# Nanobody edits against a Vibrio DUF3892 domain-containing protein

Target sequence: MKVATCVKKDEKGNITNIGFNNNKMTVTYGVAMLMTENGETNLEISETKDGKRYLRQKGDESLSNNLDNLPICS

Starting nanobody (VHH) and first baseline, numbered sequentially along the chain: QVQLQESGGGLVQAGGSLRLSCAASERISNIEVMGWFRQAPGREREFLAQIVWSDGSTYYAESVKDRTTISRDNAKNTVYLEMNNLNADDTGIYFCAAAVVYPNRGNSAQLYWGQGTQVTVSS

A model of the two together, with the target as the first chain:
């Protein structure tokens, strides 16, 4: 199981990449979602009211985007 | 309307090779990544390979990386999986997947899955 440890963001603050296993493997957001759908990561997929899917950390009951709490990948 | 269509499955001899293709509908714009998964009977679906659409970079599951190649043909909106030196453990249903990412506030994605194509490896 791969553990998310960092993120990369664009100029607008959108998460573009997620790093796993102490930043040894960095993938795009879409790749991370496909891996998560298949149970390979410690993340989960949640869904907005309008049906869009997004990644979050498991067990976070916060309403904020909990992936924003991860450090920026170096 | 069919979004992803796999082809190329069937019966293969042990030691042989497979070549699968997956055509994405031209209606799917802004694909970030396409990939291949498989599911053996009684097991969970397993990641095999993926290719980032914009730059062609690839990532492979460690268990298959030495005998597997993912590639693409942008003109045909198609991704391919080649796997060599097949054995009985490679038997299963092979699925194509794609992700489209919406980088607006709150980052989200639309996931697409094909219906799968059966690959059976005989001894």
């Amino acid at each position: 199981m791969k553990v998310a440890t960092c993120v990369k963001k664009d100029e607008k603050g959108n998460i573009t990449n997620i790093g796993f296993n102490n930043n040894k493997m960095t993938v795009t957001y879409g790749v991370a979602m496909l891996m998560t759908e298949n149970g390979e990561t410690n993340l989960e997929i949640s869904e907005t009211k309008d049906g869009k899917r997004y990644l979050r950390q498991k067990g976070d009951e916060s309403l904020s985007n909990n992936l924003d709490n991860l450090p920026i990948c170096s | 309307q069919v979004q992803l269509q796999e082809s190329g499955g069937g019966l293969v001899q042990a030691g042989g090779s497979l070549r699968l293709s997956c055509a994405a509908s031209e209606r799917i714009s802004n694909i970030e990544v396409m990939g291949w998964f498989r599911q053996a009977p009684g097991r969970e679906r397993e990641f095999l390979a993926q290719i980032v659409w914009s730059d062609g970079s690839t990532y492979y599951a460690e268990s298959v990386k030495d005998r597997t190649t993912i590639s693409r043909d942008n003109a045909k909106n198609t991704v391919y999986l080649e796997m060599n030196n097949l054995n009985a453990d490679d038997t299963g249903i092979y699925f194509c997947a794609a992700a489209v990412v919406y980088p607006n506030r709150g980052n989200s994605a639309q996931l697409y899955w094909g219906q799968g194509t059966q690959v059976t490896v005989s001894s």

All structures and binding effects described here were computed, and none should be taken as an experimental finding.

## Mutant 1

The binder edits were Y to R at position 59 (CDR2) and A to H at position 99 (CDR3). Y59 had rested against target M25, and A99 against target L34. Relative to the baseline, predicted binding deteriorated. No reliable binding mode emerged, possibly because both edits brought polar groups to nonpolar contacts.

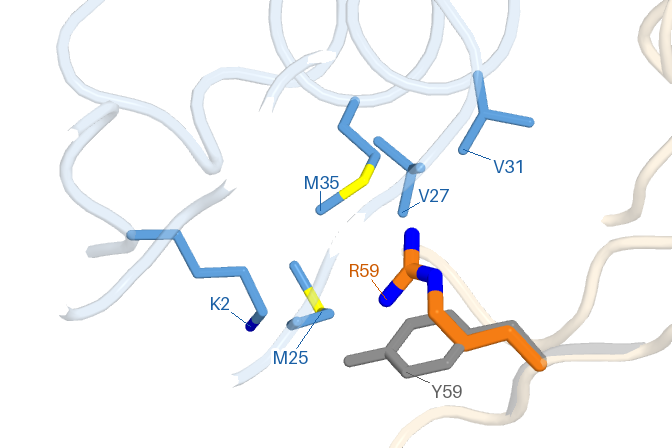
Y to R at position 59, overlaid on the baseline pose near target M25 and V27, with the old side chain gray, the new one orange and target residues blue. These views use one predicted model apiece and draw its polar contacts as dashes; the text goes by what most predictions agree on, which may be fewer bonds.

## Mutant 2

This mutant combined E to N at position 32 and V to L at position 33, both in CDR1, with N to K at position 107 (CDR3). E32 had hydrogen-bonded to target T28 and the G30 backbone, V33 had touched target G30, V31 and L34, and N107 had hydrogen-bonded to target I15 and Y29. The substitutions reduced predicted affinity. The complex was too uncertain to single out a cause.

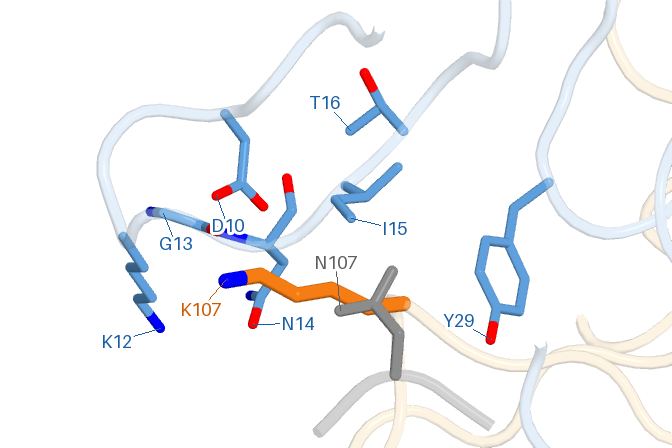
N to K at position 107, overlaid on the baseline pose near target N14, I15 and Y29.

## Mutant 3

V to Y at position 33, which faced the target helix at G30 and V31, accompanied S to D at position 108 (CDR3), which lay against target K52 and R53. The predicted outcome was a loss of affinity. Despite aspartate's complementary charge, no dependable pose formed; tyrosine may have been too large beside the helix.

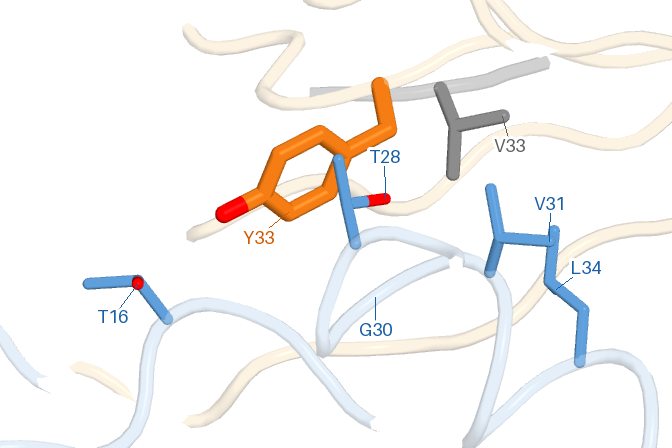
V to Y at position 33, with target G30, V31 and L34.

## Mutant 4

The edits were E to Y at position 32, V to W at position 33 and A to Y at position 109 (CDR3). E32 and V33 had met the target around G30, while A109 touched target M33 and formed a backbone hydrogen bond with target R53. Modelled binding went down. The binder's placement became uncertain, perhaps through crowding by the aromatic rings.

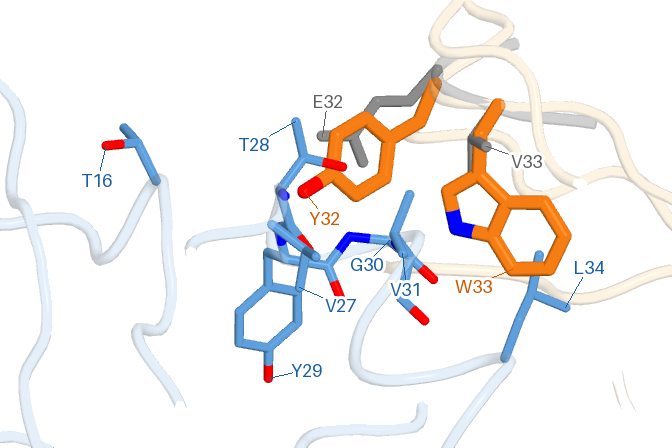
E to Y at position 32 and V to W at position 33, overlaid on the baseline pose near target T28 and G30.

## Mutant 5

V to I at position 33 came with Q to N at position 50 (CDR2) and N to S at position 107. V33 and Q50 had both touched target V31, and N107 had contacted target N14, I15 and Y29. The combination was expected to weaken binding. With no trustworthy pose, the contacts offered no explanation.

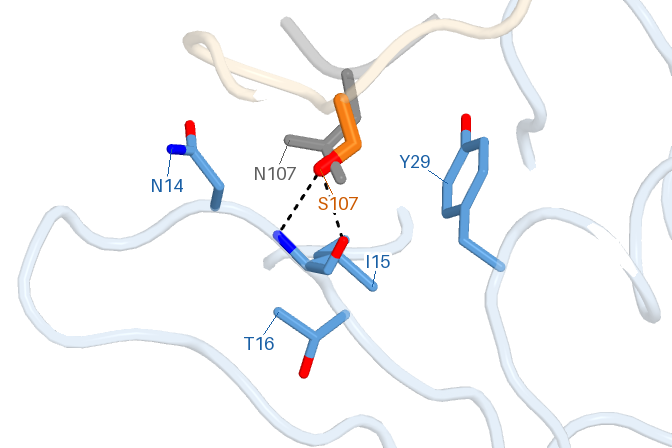
N to S at position 107, with target N14, I15 and Y29.

## Mutant 6

V to I at position 33 was paired with V to I at position 101 (CDR3). These valines had lain against the target helix, V33 at G30, V31 and L34, and V101 at Y29. Predicted binding fell below the baseline. No clear docking arrangement remained, suggesting that at least one site lacked room for an extra carbon.

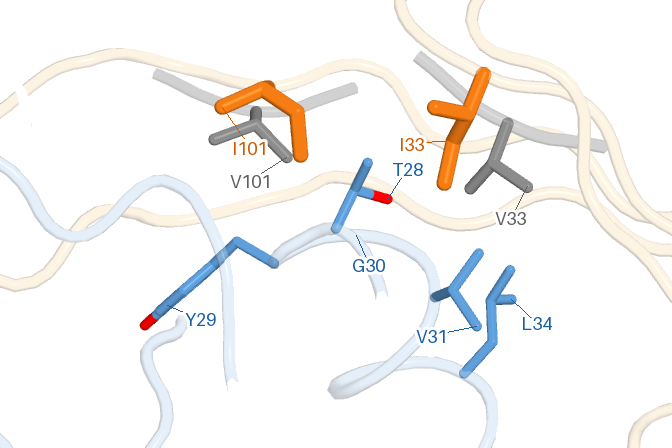
V to I at positions 33 and 101, with target Y29, G30 and V31.

## Mutant 7

Both edits were in CDR3: A to D at position 97, which had grazed target L34, and V to P at position 101, which had touched target Y29. The substitutions lowered computed affinity. The pose was unreliable; a buried charge or a proline-distorted loop could have been responsible.

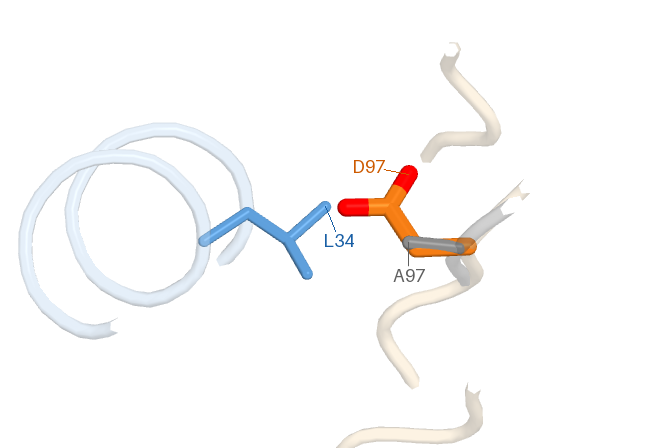
A to D at position 97, overlaid on the baseline pose near target L34.

## Mutant 8

The sole edit was A to V at position 109, where alanine had touched target M33 and hydrogen-bonded to the target R53 backbone. The prediction was a large gain of affinity, and this mutant became the baseline.

V109 gave up the hydrogen bond but contacted target Y29 as well as M33, and the binder shifted. Binder V33, F37 and F47 gained contacts with target T28, M35 and M25, respectively, while binder A99, V101 and N107 lost theirs with target L34, Y29 and N14. The benefit probably came from this overall reseating more than from valine's own contacts.

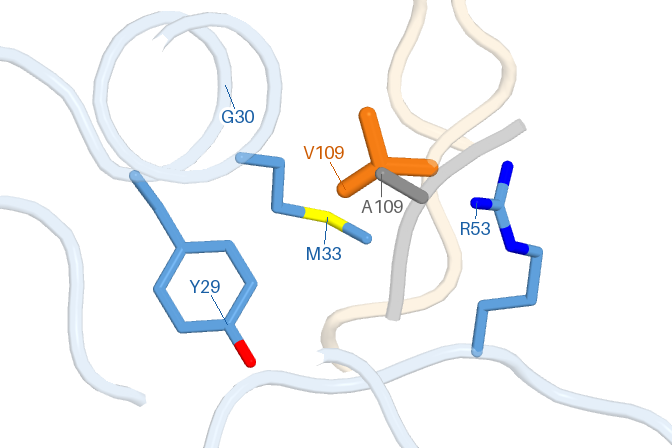
A to V at position 109, with target Y29, M33 and R53.

## Mutant 9

N to S at position 107 replaced a residue that now only brushed target N14. Modelled binding stayed about the same, and the baseline was retained. Serine made no lasting target contact, and binder S108 lost target K52, suggesting that these contacts contributed little here.

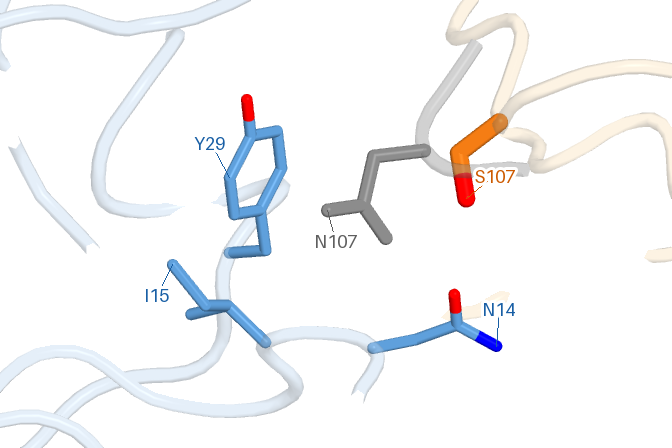
N to S at position 107, with target N14, I15 and Y29.

## Mutant 10

The edits were V to T at position 52 (CDR2), Y to F at position 59 and A to M at position 97. V52 had skimmed target T28, Y59 had covered target M25 and V27 while hydrogen-bonding to the K24 backbone, and A97 had touched target L34. Binding was expected to weaken greatly. No credible pose was found; methionine may have overfilled the space beside L34, although its effect was not isolated.

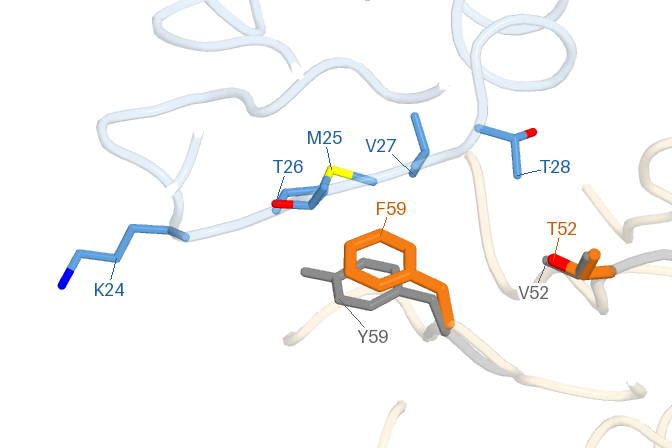
Y to F at position 59 and V to T at position 52, overlaid on the baseline pose near target K24 to T28.

## Mutant 11

V to I at position 52 enlarged a residue at the edge of target T28. Relative to the baseline, predicted binding deteriorated sharply. I52 now pressed against T28, but binder V33 lost its contact there, so the added bulk may have displaced a more useful interaction.

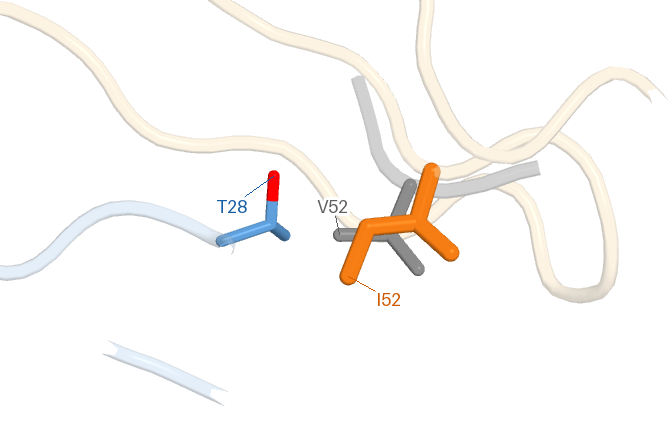
V to I at position 52, with target T28.

## Mutant 12

Y to F at position 59 was combined with S to T at position 108. Y59 had contacted target K24, M25 and V27, and S108 target K52. The substitutions enhanced predicted affinity, and both entered the baseline.

F59 lost the K24 hydrogen bond but still covered M25 and V27, and T108 kept K52. Binder P103 gained contact with target N14, and N107 hydrogen-bonded to the target I15 backbone. Neither edit could be credited alone, but nonpolar packing appeared sufficient at position 59.

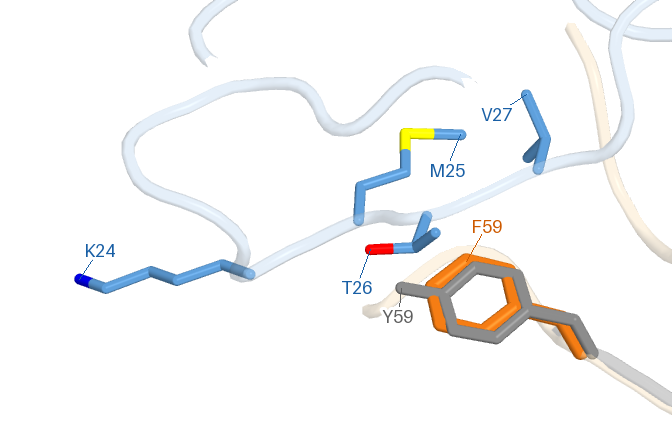
Y to F at position 59, with target K24, M25 and V27.

## Mutant 13

E to D at position 32 accompanied F to K at position 59. E32 had hydrogen-bonded to target T28 and G30, and F59 had covered target M25 and V27. The predicted outcome was a large loss of affinity. D32 made no stable contact, K59 only grazed target T26, and binder V33 and L111 lost target T28 and E37, respectively. Both the shortened acid and the charge near a nonpolar patch plausibly contributed.

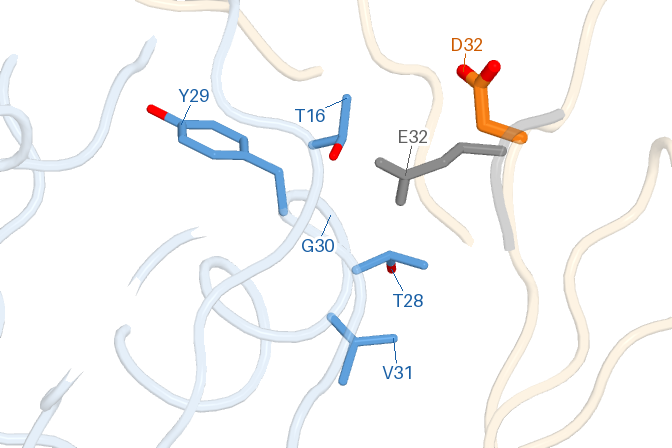
E to D at position 32, with target T28 and G30.

## Mutant 14

E to D at position 32 was made alone, at the residue bonded to target T28 and the G30 backbone. Computed binding dropped steeply, and the pose became uncertain. Aspartate kept the charge but was one methylene shorter, so reach to the start of the target helix probably mattered.

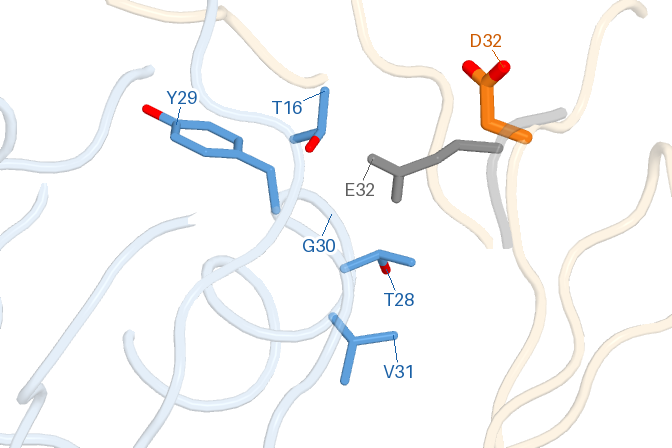
E to D at position 32, with target T28, Y29 and G30.

## Mutant 15

The edits were E to D at position 32, V to A at position 33 and L to I at position 111 (CDR3). E32 had bonded to target T28 and G30, V33 had touched target T28 and V31, and L111 target M33, L34 and E37. Much weaker binding was expected. No reliable complex formed, and because D32 alone had done likewise, the other edits could not be judged.

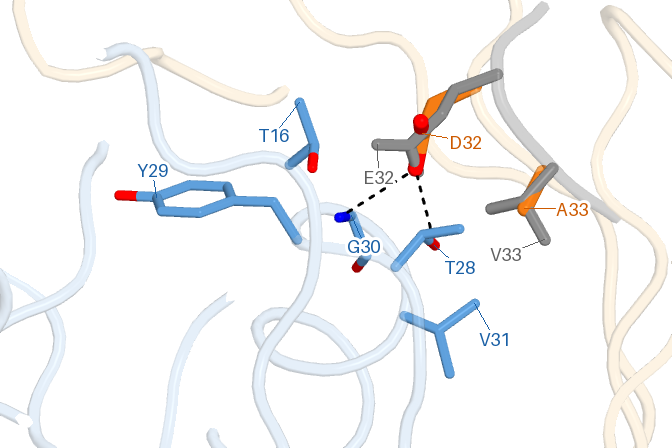
E to D at position 32 and V to A at position 33, with target T28, G30 and V31.

## Mutant 16

A to V at position 99 altered a residue lying against target G30. Predicted binding fell far below the baseline, and no convincing pose remained. Glycine lets a partner approach a helix closely, which probably left no room for a branched side chain.

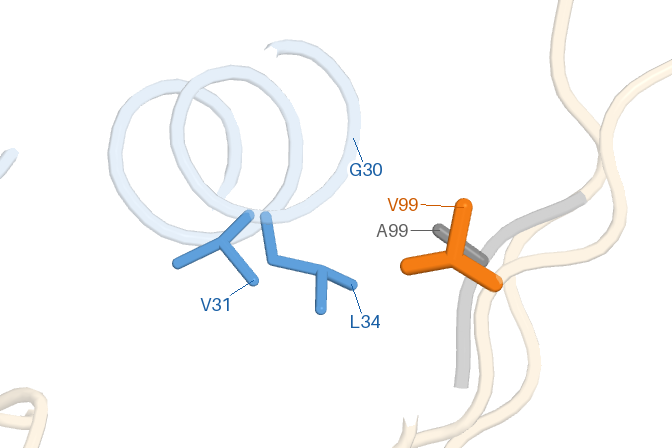
A to V at position 99, with target G30, V31 and L34.

## Mutant 17

CDR3 received P to N at position 103, N to T at position 107 and V to A at position 109. P103 had touched target N14, N107 had contacted target I15 and Y29, and V109 target Y29 and M33. The substitutions raised predicted affinity, and all were carried forward.

N103 kept N14, while T107 lay against Y29 and exchanged the I15 hydrogen bond for one from its own backbone to Y29. A109 retained Y29 and M33 and recovered the backbone bond to target R53, which T108 now also touched. The loop may have fitted better as a whole, and valine at position 109 was dispensable in this setting.

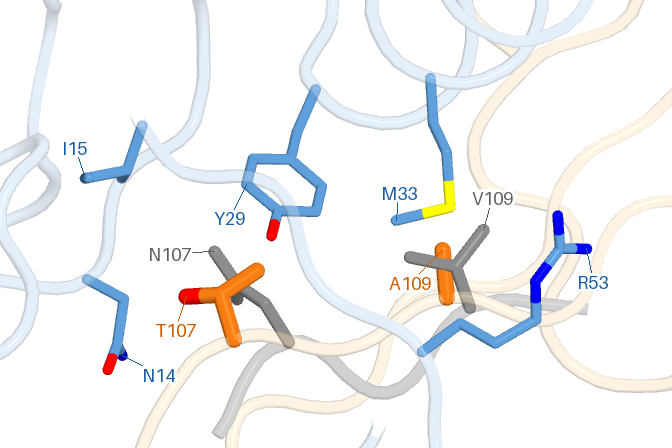
N to T at position 107 and V to A at position 109, with target I15, Y29, M33 and R53.

## Mutant 18

E to Y at position 32 was paired with F to H at position 59. E32 had bonded to target T28 and G30, and F59 had covered target M25 and V27. The prediction was a severe loss of affinity, with no dependable pose. Removal of the carboxylate was a likely cause, although the more polar histidine may have contributed.

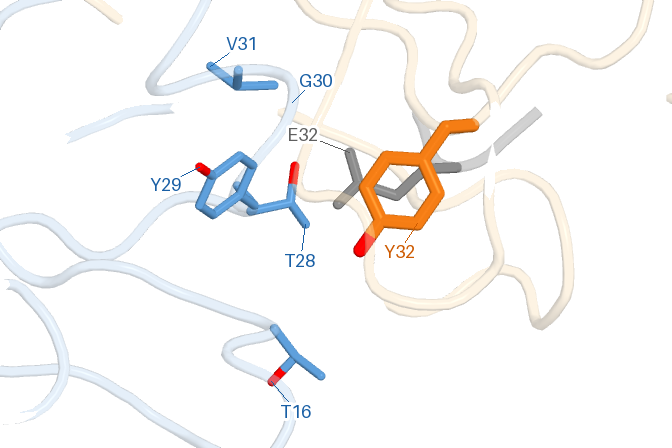
E to Y at position 32, overlaid on the baseline pose near target T28 and G30.

## Mutant 19

F to I at position 59 replaced the ring lying on target M25 and V27. Modelled binding was essentially unchanged, and the baseline kept phenylalanine. I59 only lightly touched target M25, T26 and V27, suggesting that an aromatic ring was not essential.

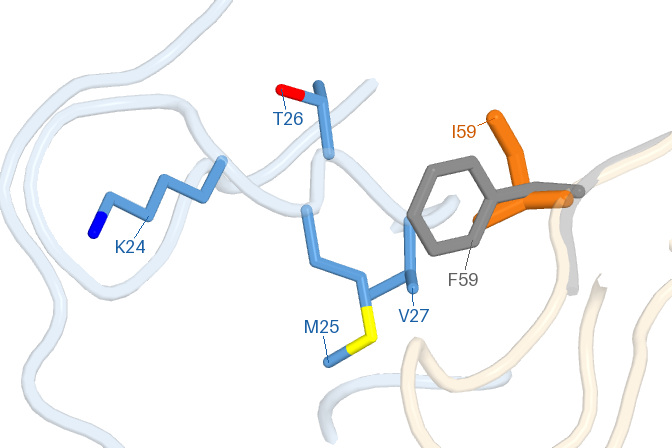
F to I at position 59, with target M25, T26 and V27.

## What the predictions favored

The best design was mutant 17, with a confidently modelled interface and far stronger predicted binding than the start. It carried F59, N103, T107 and T108 as its net changes.

Final sequence: QVQLQESGGGLVQAGGSLRLSCAASERISNIEVMGWFRQAPGREREFLAQIVWSDGSTFYAESVKDRTTISRDNAKNTVYLEMNNLNADDTGIYFCAAAVVYNNRGTTAQLYWGQGTQVTVSS

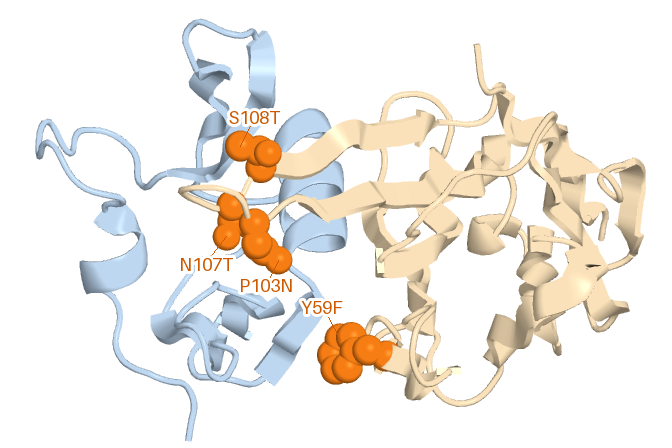
The final complex, with the target pale blue, the binder pale orange and side chains that differ from the start as orange spheres.

The predictions favored close, mostly nonpolar packing along the target helix from Y29 to N38, supplied by binder V33, A97, A99, V101 and L111 and framework residues F37, F47 and W113. Glutamate at binder position 32 appeared to provide the reach needed to hydrogen-bond with target T28 and G30. Position 59 suited a hydrophobic side chain over target M25 and V27. Compact residues at positions 107 to 109 fitted against target Y29, M33, K52 and R53, with valine or alanine at 109 depending on its neighbors.

The clearest changes to avoid were shortening binder E32 and enlarging A99 or V52, each of which alone greatly weakened predicted binding. Replacing V33 or placing a basic residue at position 59 also fared poorly, although only in combination with other edits.